# Designing a minibinder against a Burkholderiaceae bacteriophage protein

Target, a bacteriophage protein from Burkholderiaceae: MYSATGEINKISELYRTFCLAVINTAMTKNEEIKKSTQEWMLLHASHFTHAVTLTLKPYREVMTCKGLTIQRLTAIEAKENFRQFMRRLNTVVYGNATKRFGAGVHVIPVIEGVVTEKLLHYHCMMGNFRAGADDALIASAIRAAWLQTDFGNMQIDIQPLTADGWIDYITKEVGIGDADNVDYDNVHIPKD

Starting minibinder: MKLTLEEIQDAIDEILRILHASARGFSPDYDDPDGYDLTPEEERRAREQLQQLIAEFRRRKRR

The two are predicted to dock like this:
């Protein structure tokens, strides 16, 4: 005896299974992007020694020909500010050695707050400081270079790197939507 | 005479460059050939001056 309730239940179950497959495919893609990003960071983890958090001013006052105005931080401006930071840092750490030997501070910079519409900040892995520089000297160089940038804010945290935990922490927004949280234009890692 | 903000920035950067060049030990650094080997006393004084300058820079940036 065939039941109309039994036929409806089978159709509903097939539709639900199809919807779950679509959802799982989307979750798998996002999880694969995050996992691939984390594996890439882990592959390079031996080049890094410091976990660094750099906060940005959400705006700054700029004097123009029309008087005092407000320049608000955007993701584009944050990336330009990070480039300014790295130029300043490399100048004090390496001087002309960057041009002569390709020497420079290594970094993987991640912008947070883009997807969640929170205040923007950077979390970084940093390394390749000079072998004789202690943590206090390294921290002083990082703090001074960041504070001299247009959007550099006062809250800065510099810790020894614990790669597994830091990578998990800084990738929490990776793979959500179209946001590109890794600032690939500012990545500097060894070529060899 | 009180240093300007720009003069404080330049002094911070110069001291940092000297300290980092000295931390290489015997590696050449063509930016400052005269400053590569600091005595322990010179290094201590440079680090103290650096911290004072950074503190002053932070105070002025808060204004």
């Amino acid at each position: 005896m065939y039941s109309a309730t039994g036929e409806i239940n089978k159709i509903s179950e097939l539709y639900r299974t199809f919807c779950l497959a679509v959802i799982n495919t989307a979750m798998t893609k996002n999880e694969e992007i995050k996992k691939s990003t984390q594996e890439w960071m882990l592959l390079h983890a031996s080049h890094f020694t410091h976990a660094v958090t750099l906060t940005l001013k959400p705006y700054r006052e700029v004097m123009t020909c029309k008087g005092l105005t407000i320049q608000r931080l955007t993701a584009i401006e944050a990336k330009e500010n990070f480039r300014q930071f790295m130029r300043r840092l490399n100048t004090v750490v390496y001087g002309n050695a960057t041009k002569r030997f390709g020497a420079g501070v290594h970094v993987i910079p991640v912008i947070e707050g883009v997807v969640t519409e929170k205040l923007l900040h950077y979390h970084c892995m940093m390394g390749n400081f000079r072998a004789g520089a202690d943590d206090a000297l390294i921290a002083s160089a990082i703090r001074a270079a960041w504070l001299q940038t247009d959007f550099g804010n006062m809250q800065i945290d510099i810790q020894p790197l614990t790669a597994d935990g830091w990578i998990d922490y800084i990738t929490k927004e990776v793979g959500i939507g179209d946001a590109d949280n890794v600032d690939y234009d500012n990545v500097h890692i060894p070529k060899d | 005479m009180k240093l300007t903000l720009e003069e404080i920035q330049d002094a911070i950067d110069e001291i940092l460059r000297i300290l980092h060049a000295s931390a290489r030990g015997f590696s050449p650094d063509y930016d400052d050939p005269d400053g590569y080997d600091l005595t322990p006393e010179e290094e201590r004084r440079a680090r103290e001056q650096l911290q004072q300058l950074i503190a002053e820079f932070r105070r002025r940036k808060r204004r």

All structures and outcomes below were computed, and none has been tested by experiment.

## Step 1: R24W, R47H, Q51T

Together, R24W, R47H and Q51T gave a large predicted loss against the starting design, the first baseline. The binder's Arg47 had formed a salt bridge with target Asp134, its Gln51 had hydrogen-bonded to target Ser140, and its Arg24 had only grazed target Arg130. The variant could not be placed reliably. Shorter side chains at 47 and 51 may have fallen short of their partners, but no mutation could be blamed individually.

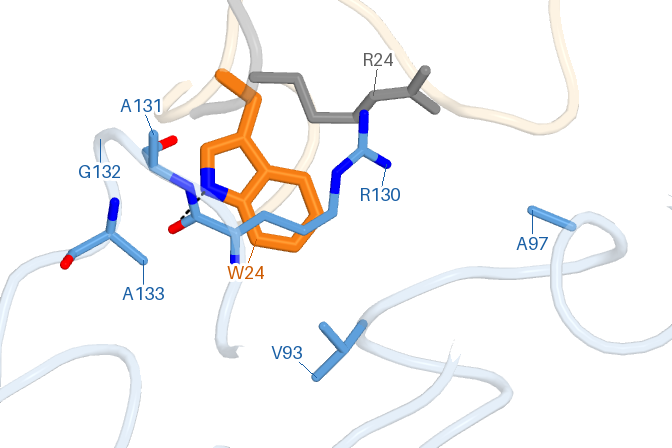
R24W near target Val93, Ala97 and Arg130, with the old side chain gray, the new one orange and target residues blue. Only one of the repeated predictions is pictured each time, with dashes for its possible hydrogen bonds; only those that persist from model to model count as bonds in the text.

## Step 2: R24L, R58Y, K61Y

With R24L, R58Y and K61Y, predicted affinity fell sharply. On the binder's second helix, Arg58 had rested on target Leu147 and Met154, while Lys61 sat near the like-charged target Lys57. Removing that repulsion might have helped, but the combination yielded no trustworthy complex to interpret.

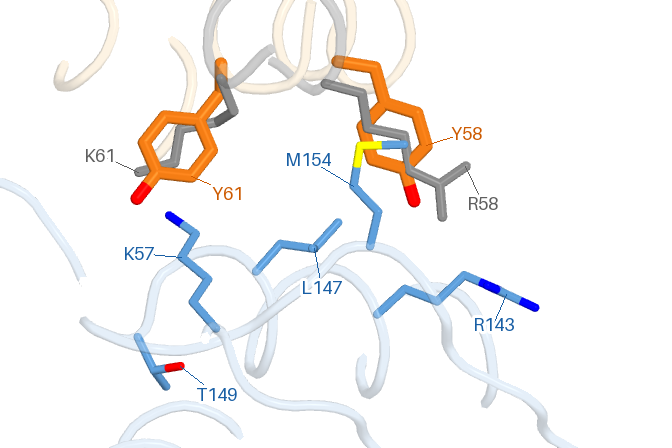
K61Y and R58Y beside target Lys57, Leu147 and Met154.

## Step 3: S27D

The loop mutation S27D was predicted to impair binding. Neither serine nor aspartate made lasting contact with the target, although the binder's His20 lost a backbone hydrogen bond to target Arg130. The effect was presumably indirect.

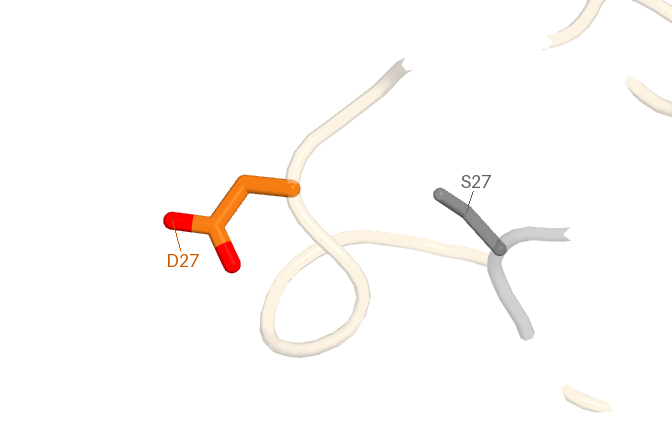
S27D, with the old binder laid onto the new pose and no target residue close enough to draw.

## Step 4: D13Y, R24W, F57I

A large predicted loss followed D13Y, R24W and F57I. The binder's Asp13 had touched target Val92 and hydrogen-bonded to target Gln148, and its Phe57 had lain against target Leu147 and Gln148. Both partners of Gln148 thus changed at once, alongside a bulky addition at 24, and the pose became too uncertain to separate their effects.

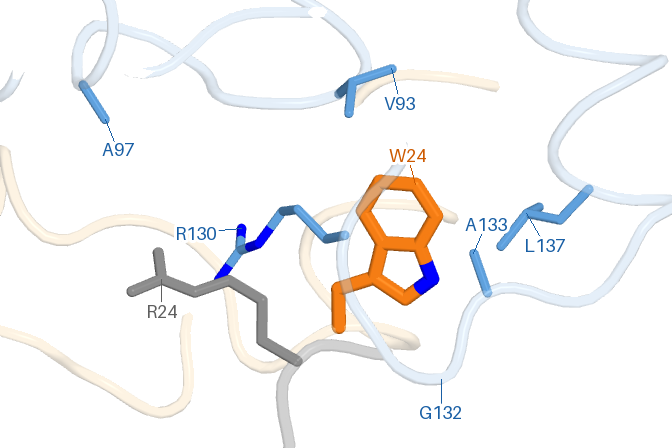
R24W near target Val93, Arg130 and Leu137.

## Step 5: H20F

H20F alone produced a large predicted gain and became the baseline. His20, on the binder's first helix, had contacted target Val93, Leu137 and Ala141 and made a backbone hydrogen bond to Arg130. Phe20 lost that bond but kept the packing and extended it to target Arg130, Ala133 and Ile138. This pocket is mostly hydrophobic, so a larger, nonpolar ring probably filled it better while avoiding the cost of burying histidine's polar nitrogens.

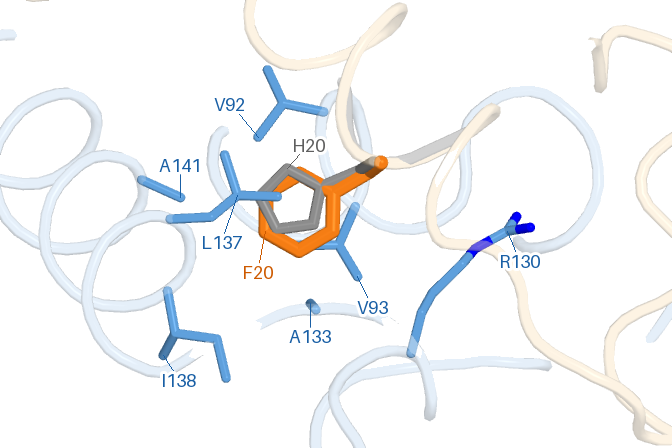
H20F among target Val93, Arg130, Ala133, Leu137, Ile138 and Ala141.

## Step 6: D13N, R24E, R62N

Predicted affinity increased with D13N, R24E and R62N, and all three were carried into the new baseline. The binder's Arg24 had leaned on target Arg130, positive against positive. Glu24 formed a salt bridge there instead, and also packed against target Ala131 with a backbone-to-backbone hydrogen bond.

Binder Asn13 gave up the salt bridge that Asp13 made with target Arg88 in the previous baseline, but kept the Val92 and Gln148 contacts. Binder Asn62 touched target Met154, where Arg62 had lacked a stable contact. The charge reversal was an appealing explanation, though it was not tested alone.

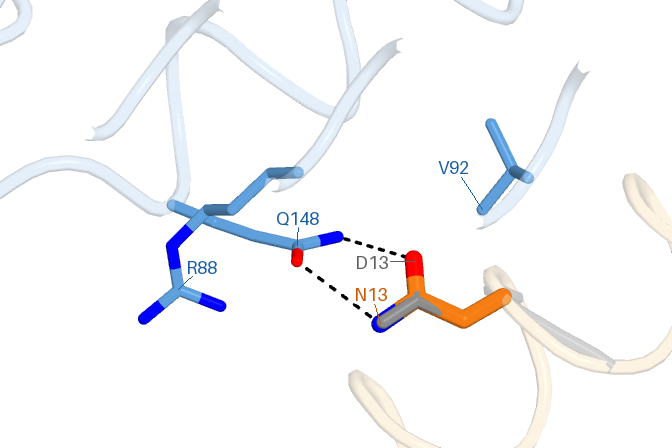
D13N beside target Arg88, Val92 and Gln148.

## Step 7: N13D, E24R, F26Y

Combining N13D, E24R and F26Y decreased predicted affinity. The binder's Asp13 recovered its salt bridge with target Arg88, but its Arg24 again faced the like charge of target Arg130 and lost the Ala131 contacts. Binder Phe20 also stopped packing against Arg130, while loop position 26 had no steady partner either way. This supported keeping Asn13 and Glu24 together without showing which mattered more.

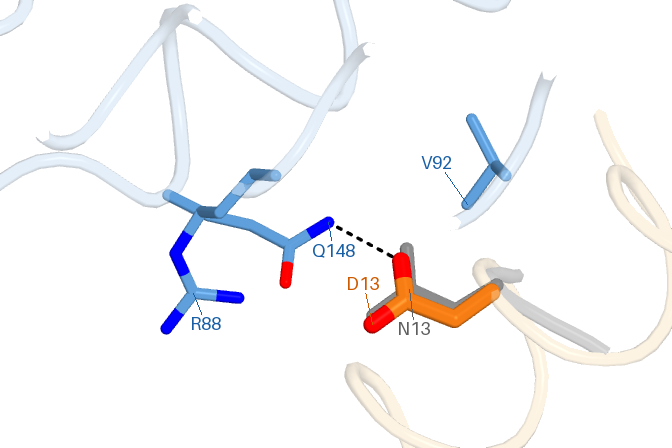
N13D beside target Arg88, Val92 and Gln148.

## Step 8: F57Y

F57Y left predicted binding about the same and was not kept. The binder's Tyr57 covered target Leu147 and Gln148 just as Phe57 had. The ring apparently did the work, and the hydroxyl found no new partner.

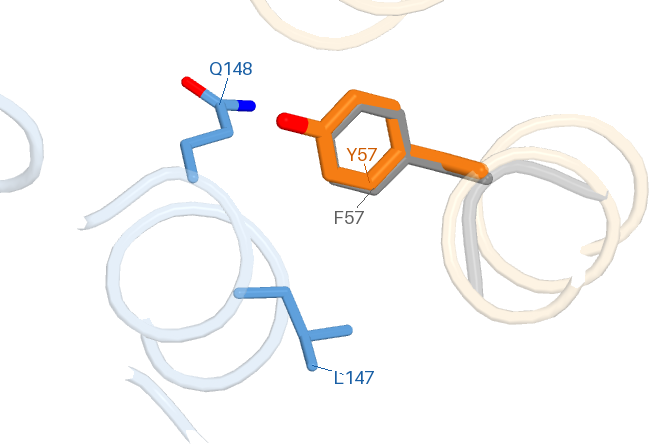
F57Y against target Leu147 and Gln148.

## Step 9: S27E, P28A, R58E

No clear predicted change came from S27E, P28A and R58E. The binder's Glu58 formed a salt bridge with target Arg143 and retained Leu147, but lost Met154. Neither new loop residue engaged the target, although binder Glu24 gained a salt bridge with target Arg100. The added charge pairs brought no net benefit, perhaps because water competes well for surface charges.

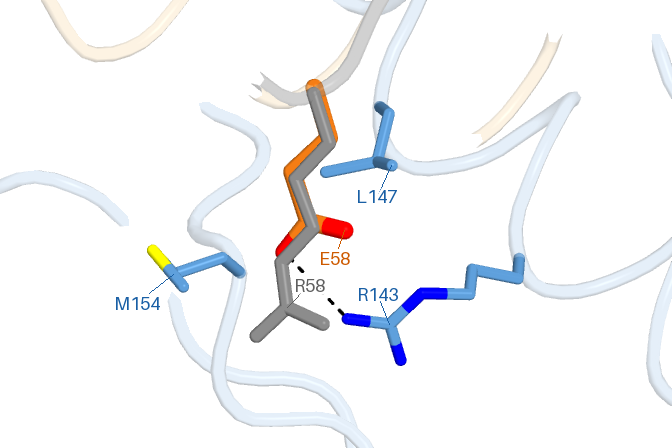
R58E near target Arg143, Leu147 and Met154.

## Step 10: F20I, A23N, R47E

F20I, A23N and R47E were predicted to impair binding severely, and no dependable pose emerged. Each posed a plausible problem for the binder. Isoleucine removed the pocket-filling ring at 20, asparagine added bulk where Ala23 sat against target Gly132, and Glu47 put a negative charge where arginine had paired with target Asp134. Their shares of the loss remained unknown.

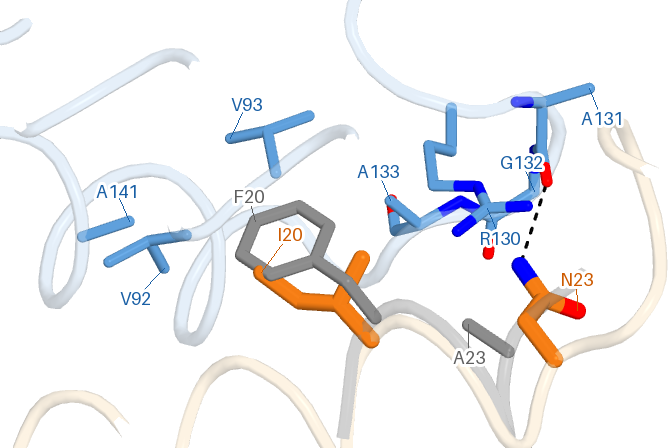
F20I and A23N near target Val93, Arg130, Gly132 and Ala141.

## Step 11: I8L, F57Y, R58E

Predicted affinity held level with I8L, F57Y and R58E. Binder position 8 made no regular target contact as either residue, and Tyr57 preserved the phenylalanine's packing. Binder Glu58 paired with target Arg143 while keeping both Leu147 and Met154, so the loss of Met154 in step 9 was unlikely to have been masking a gain.

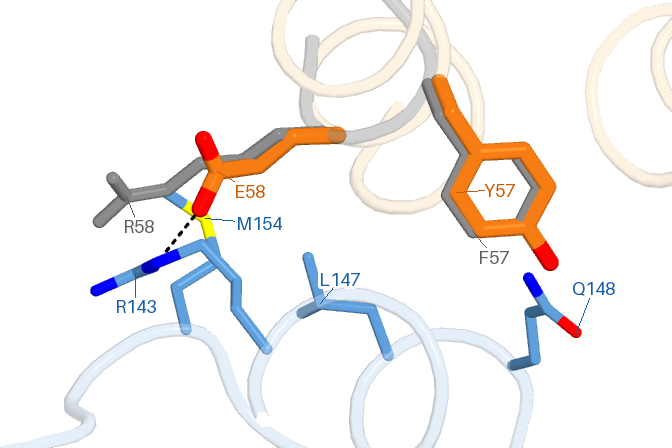
R58E and F57Y beside target Arg143, Leu147, Gln148 and Met154.

## Step 12: N13L

N13L brought a predicted loss. The binder's Leu13 still touched target Val92 and reached Ala144, but could not make the hydrogen bond to Gln148 that both asparagine and aspartate had provided. Binder Asp10 picked up a bond to Gln148, while other contacts shifted: Leu16 left target Val92, Gln51 lost target Ser140, and Ile54 left target Ala144. A small polar residue at 13 probably helped seat both helices.

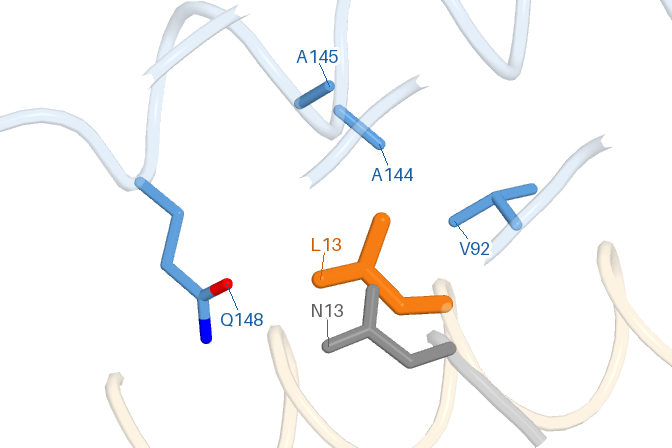
N13L among target Val92, Ala144 and Gln148.

## Step 13: P28A, G35Y, R58E

The set P28A, G35Y and R58E was neutral for predicted binding. In the binder's loop, Ala28 only brushed target Arg100, and Tyr35 found no partner despite its size. Binder Glu58 again paired with target Arg143, while Ile54 lost its contact with target Ala144.

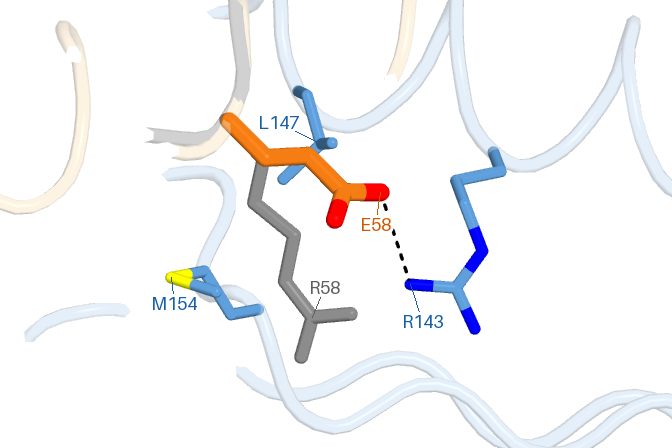
R58E near target Arg143, Leu147 and Met154.

## Step 14: S27E, R58E, R63Q

S27E, R58E and R63Q made little difference to predicted affinity. The binder's Glu27 and terminal Gln63 had no persistent contacts, and its Glu58 traded target Met154 for Arg143. Binder Ile54 slipped off target Ala144 and Lys61 lost a hydrogen bond to the backbone of target Thr149, suggesting that these contacts were dispensable or compensated.

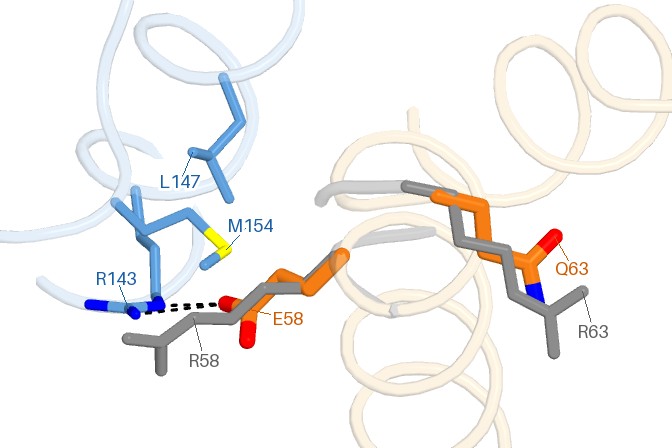
R58E and R63Q, with target Arg143, Leu147 and Met154.

## Step 15: S27E, R58E, R60Q

With S27E, R58E and R60Q, predicted binding again matched the baseline. Binder position 60 did not engage the target as arginine or glutamine, nor did Glu27. Salt bridges from binder Glu58 to target Arg143 and binder Glu24 to target Arg100 reappeared without evident benefit.

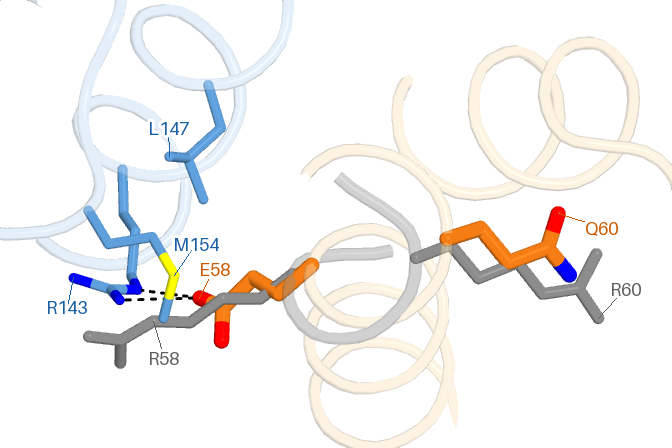
R58E and R60Q, with target Arg143, Leu147 and Met154.

## Step 16: S27E

On its own, S27E gave neither a predicted gain nor a loss. The binder's Ser27 had skimmed target Arg130, whereas Glu27 had no steady partner. Elsewhere, binder Glu24 reached target Arg100 and binder Asp32 touched target Asn96, while Ile54 left target Ala144. The contacts did not explain why glutamate was tolerated when aspartate had hurt in step 3, on a different baseline.

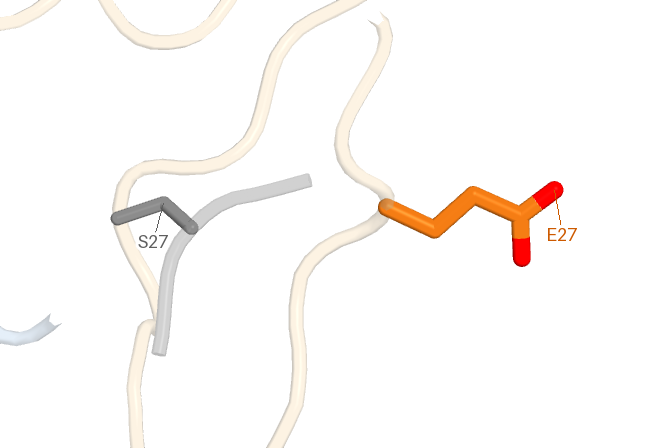
S27E, with the old binder laid onto the new pose and no target residue close enough to draw.

## Step 17: I12F, F20Q, L50F

Predicted affinity dropped steeply with I12F, F20Q and L50F, leaving no credible pose. The binder's Ile12 had lightly touched target Ala144 and Gln148, and its Leu50 had lightly touched target Ser140. Rings there may have crowded the helices, while a polar glutamine at 20 likely suited the hydrophobic pocket poorly. These causes could not be separated.

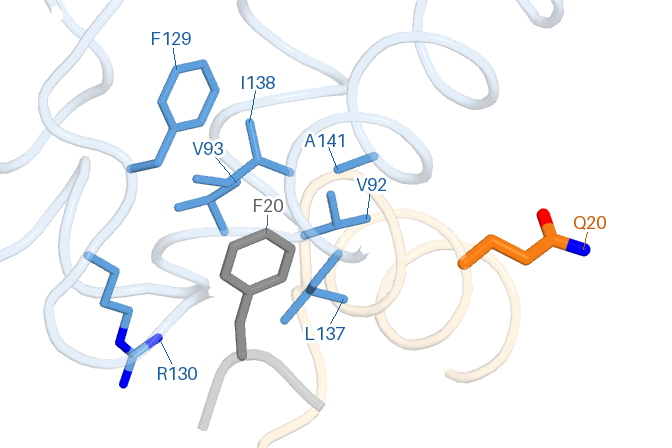
F20Q near target Val93, Leu137, Ile138 and Ala141, with the variant laid onto the earlier design's pose.

## Step 18: R58E

R58E alone left predicted affinity essentially unchanged. The binder's Glu58 paired with target Arg143, kept Leu147 and lost Met154, while binder Asp31 gained a salt bridge with target Arg130. Either charge seemed acceptable at 58, possibly because both side chains can lay their aliphatic stems against Leu147.

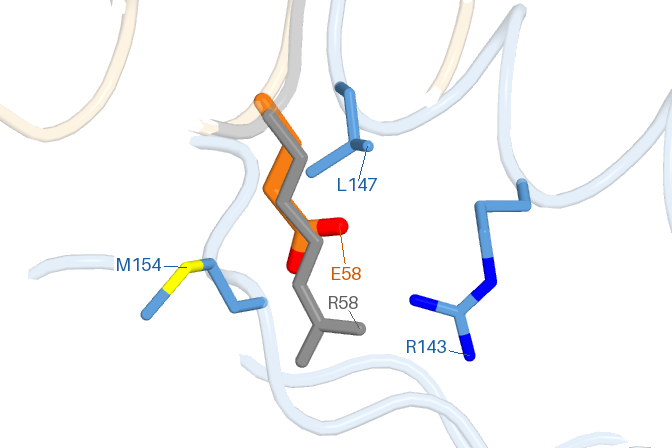
R58E near target Arg143, Leu147 and Met154.

## The best design and what this target wants

The best design was the step 6 baseline, carrying D13N, H20F, R24E and R62N. It showed a large predicted gain over the start, with a confidently modelled interface.

Final sequence: MKLTLEEIQDAINEILRILFASAEGFSPDYDDPDGYDLTPEEERRAREQLQQLIAEFRRRKNR

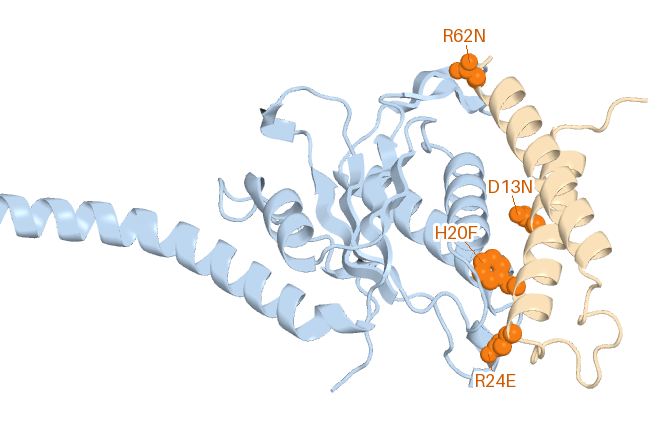
The final complex, with the target pale blue, the binder pale orange and side chains that differ from the start as orange spheres.

Above all, the predictions favor phenylalanine at binder position 20, in the pocket formed by target Val93, Leu137, Ile138 and Ala141, with binder Leu16 and Leu19 covering the adjoining hydrophobic surface. They also favor a small hydrogen-bonding residue at 13 for target Gln148 and, less certainly, glutamate at 24 opposite target Arg130.

On the binder's second helix, the modelled interface uses Arg47 against target Asp134, Gln51 against target Ser140, and an aromatic ring at 57 over target Leu147 and Gln148. Positions 47 and 51, like the small Ala23, changed only in combinations, so keeping them is a precaution. Position 58 accepts arginine or glutamate.

The predictions argue against leucine at 13, aspartate at 27 in the starting background, and combinations that remove Phe20 or replace several interface side chains with bulkier or mismatched ones. They offer little reason to add further surface salt bridges or to alter loop and terminal residues that make no steady contact with the target.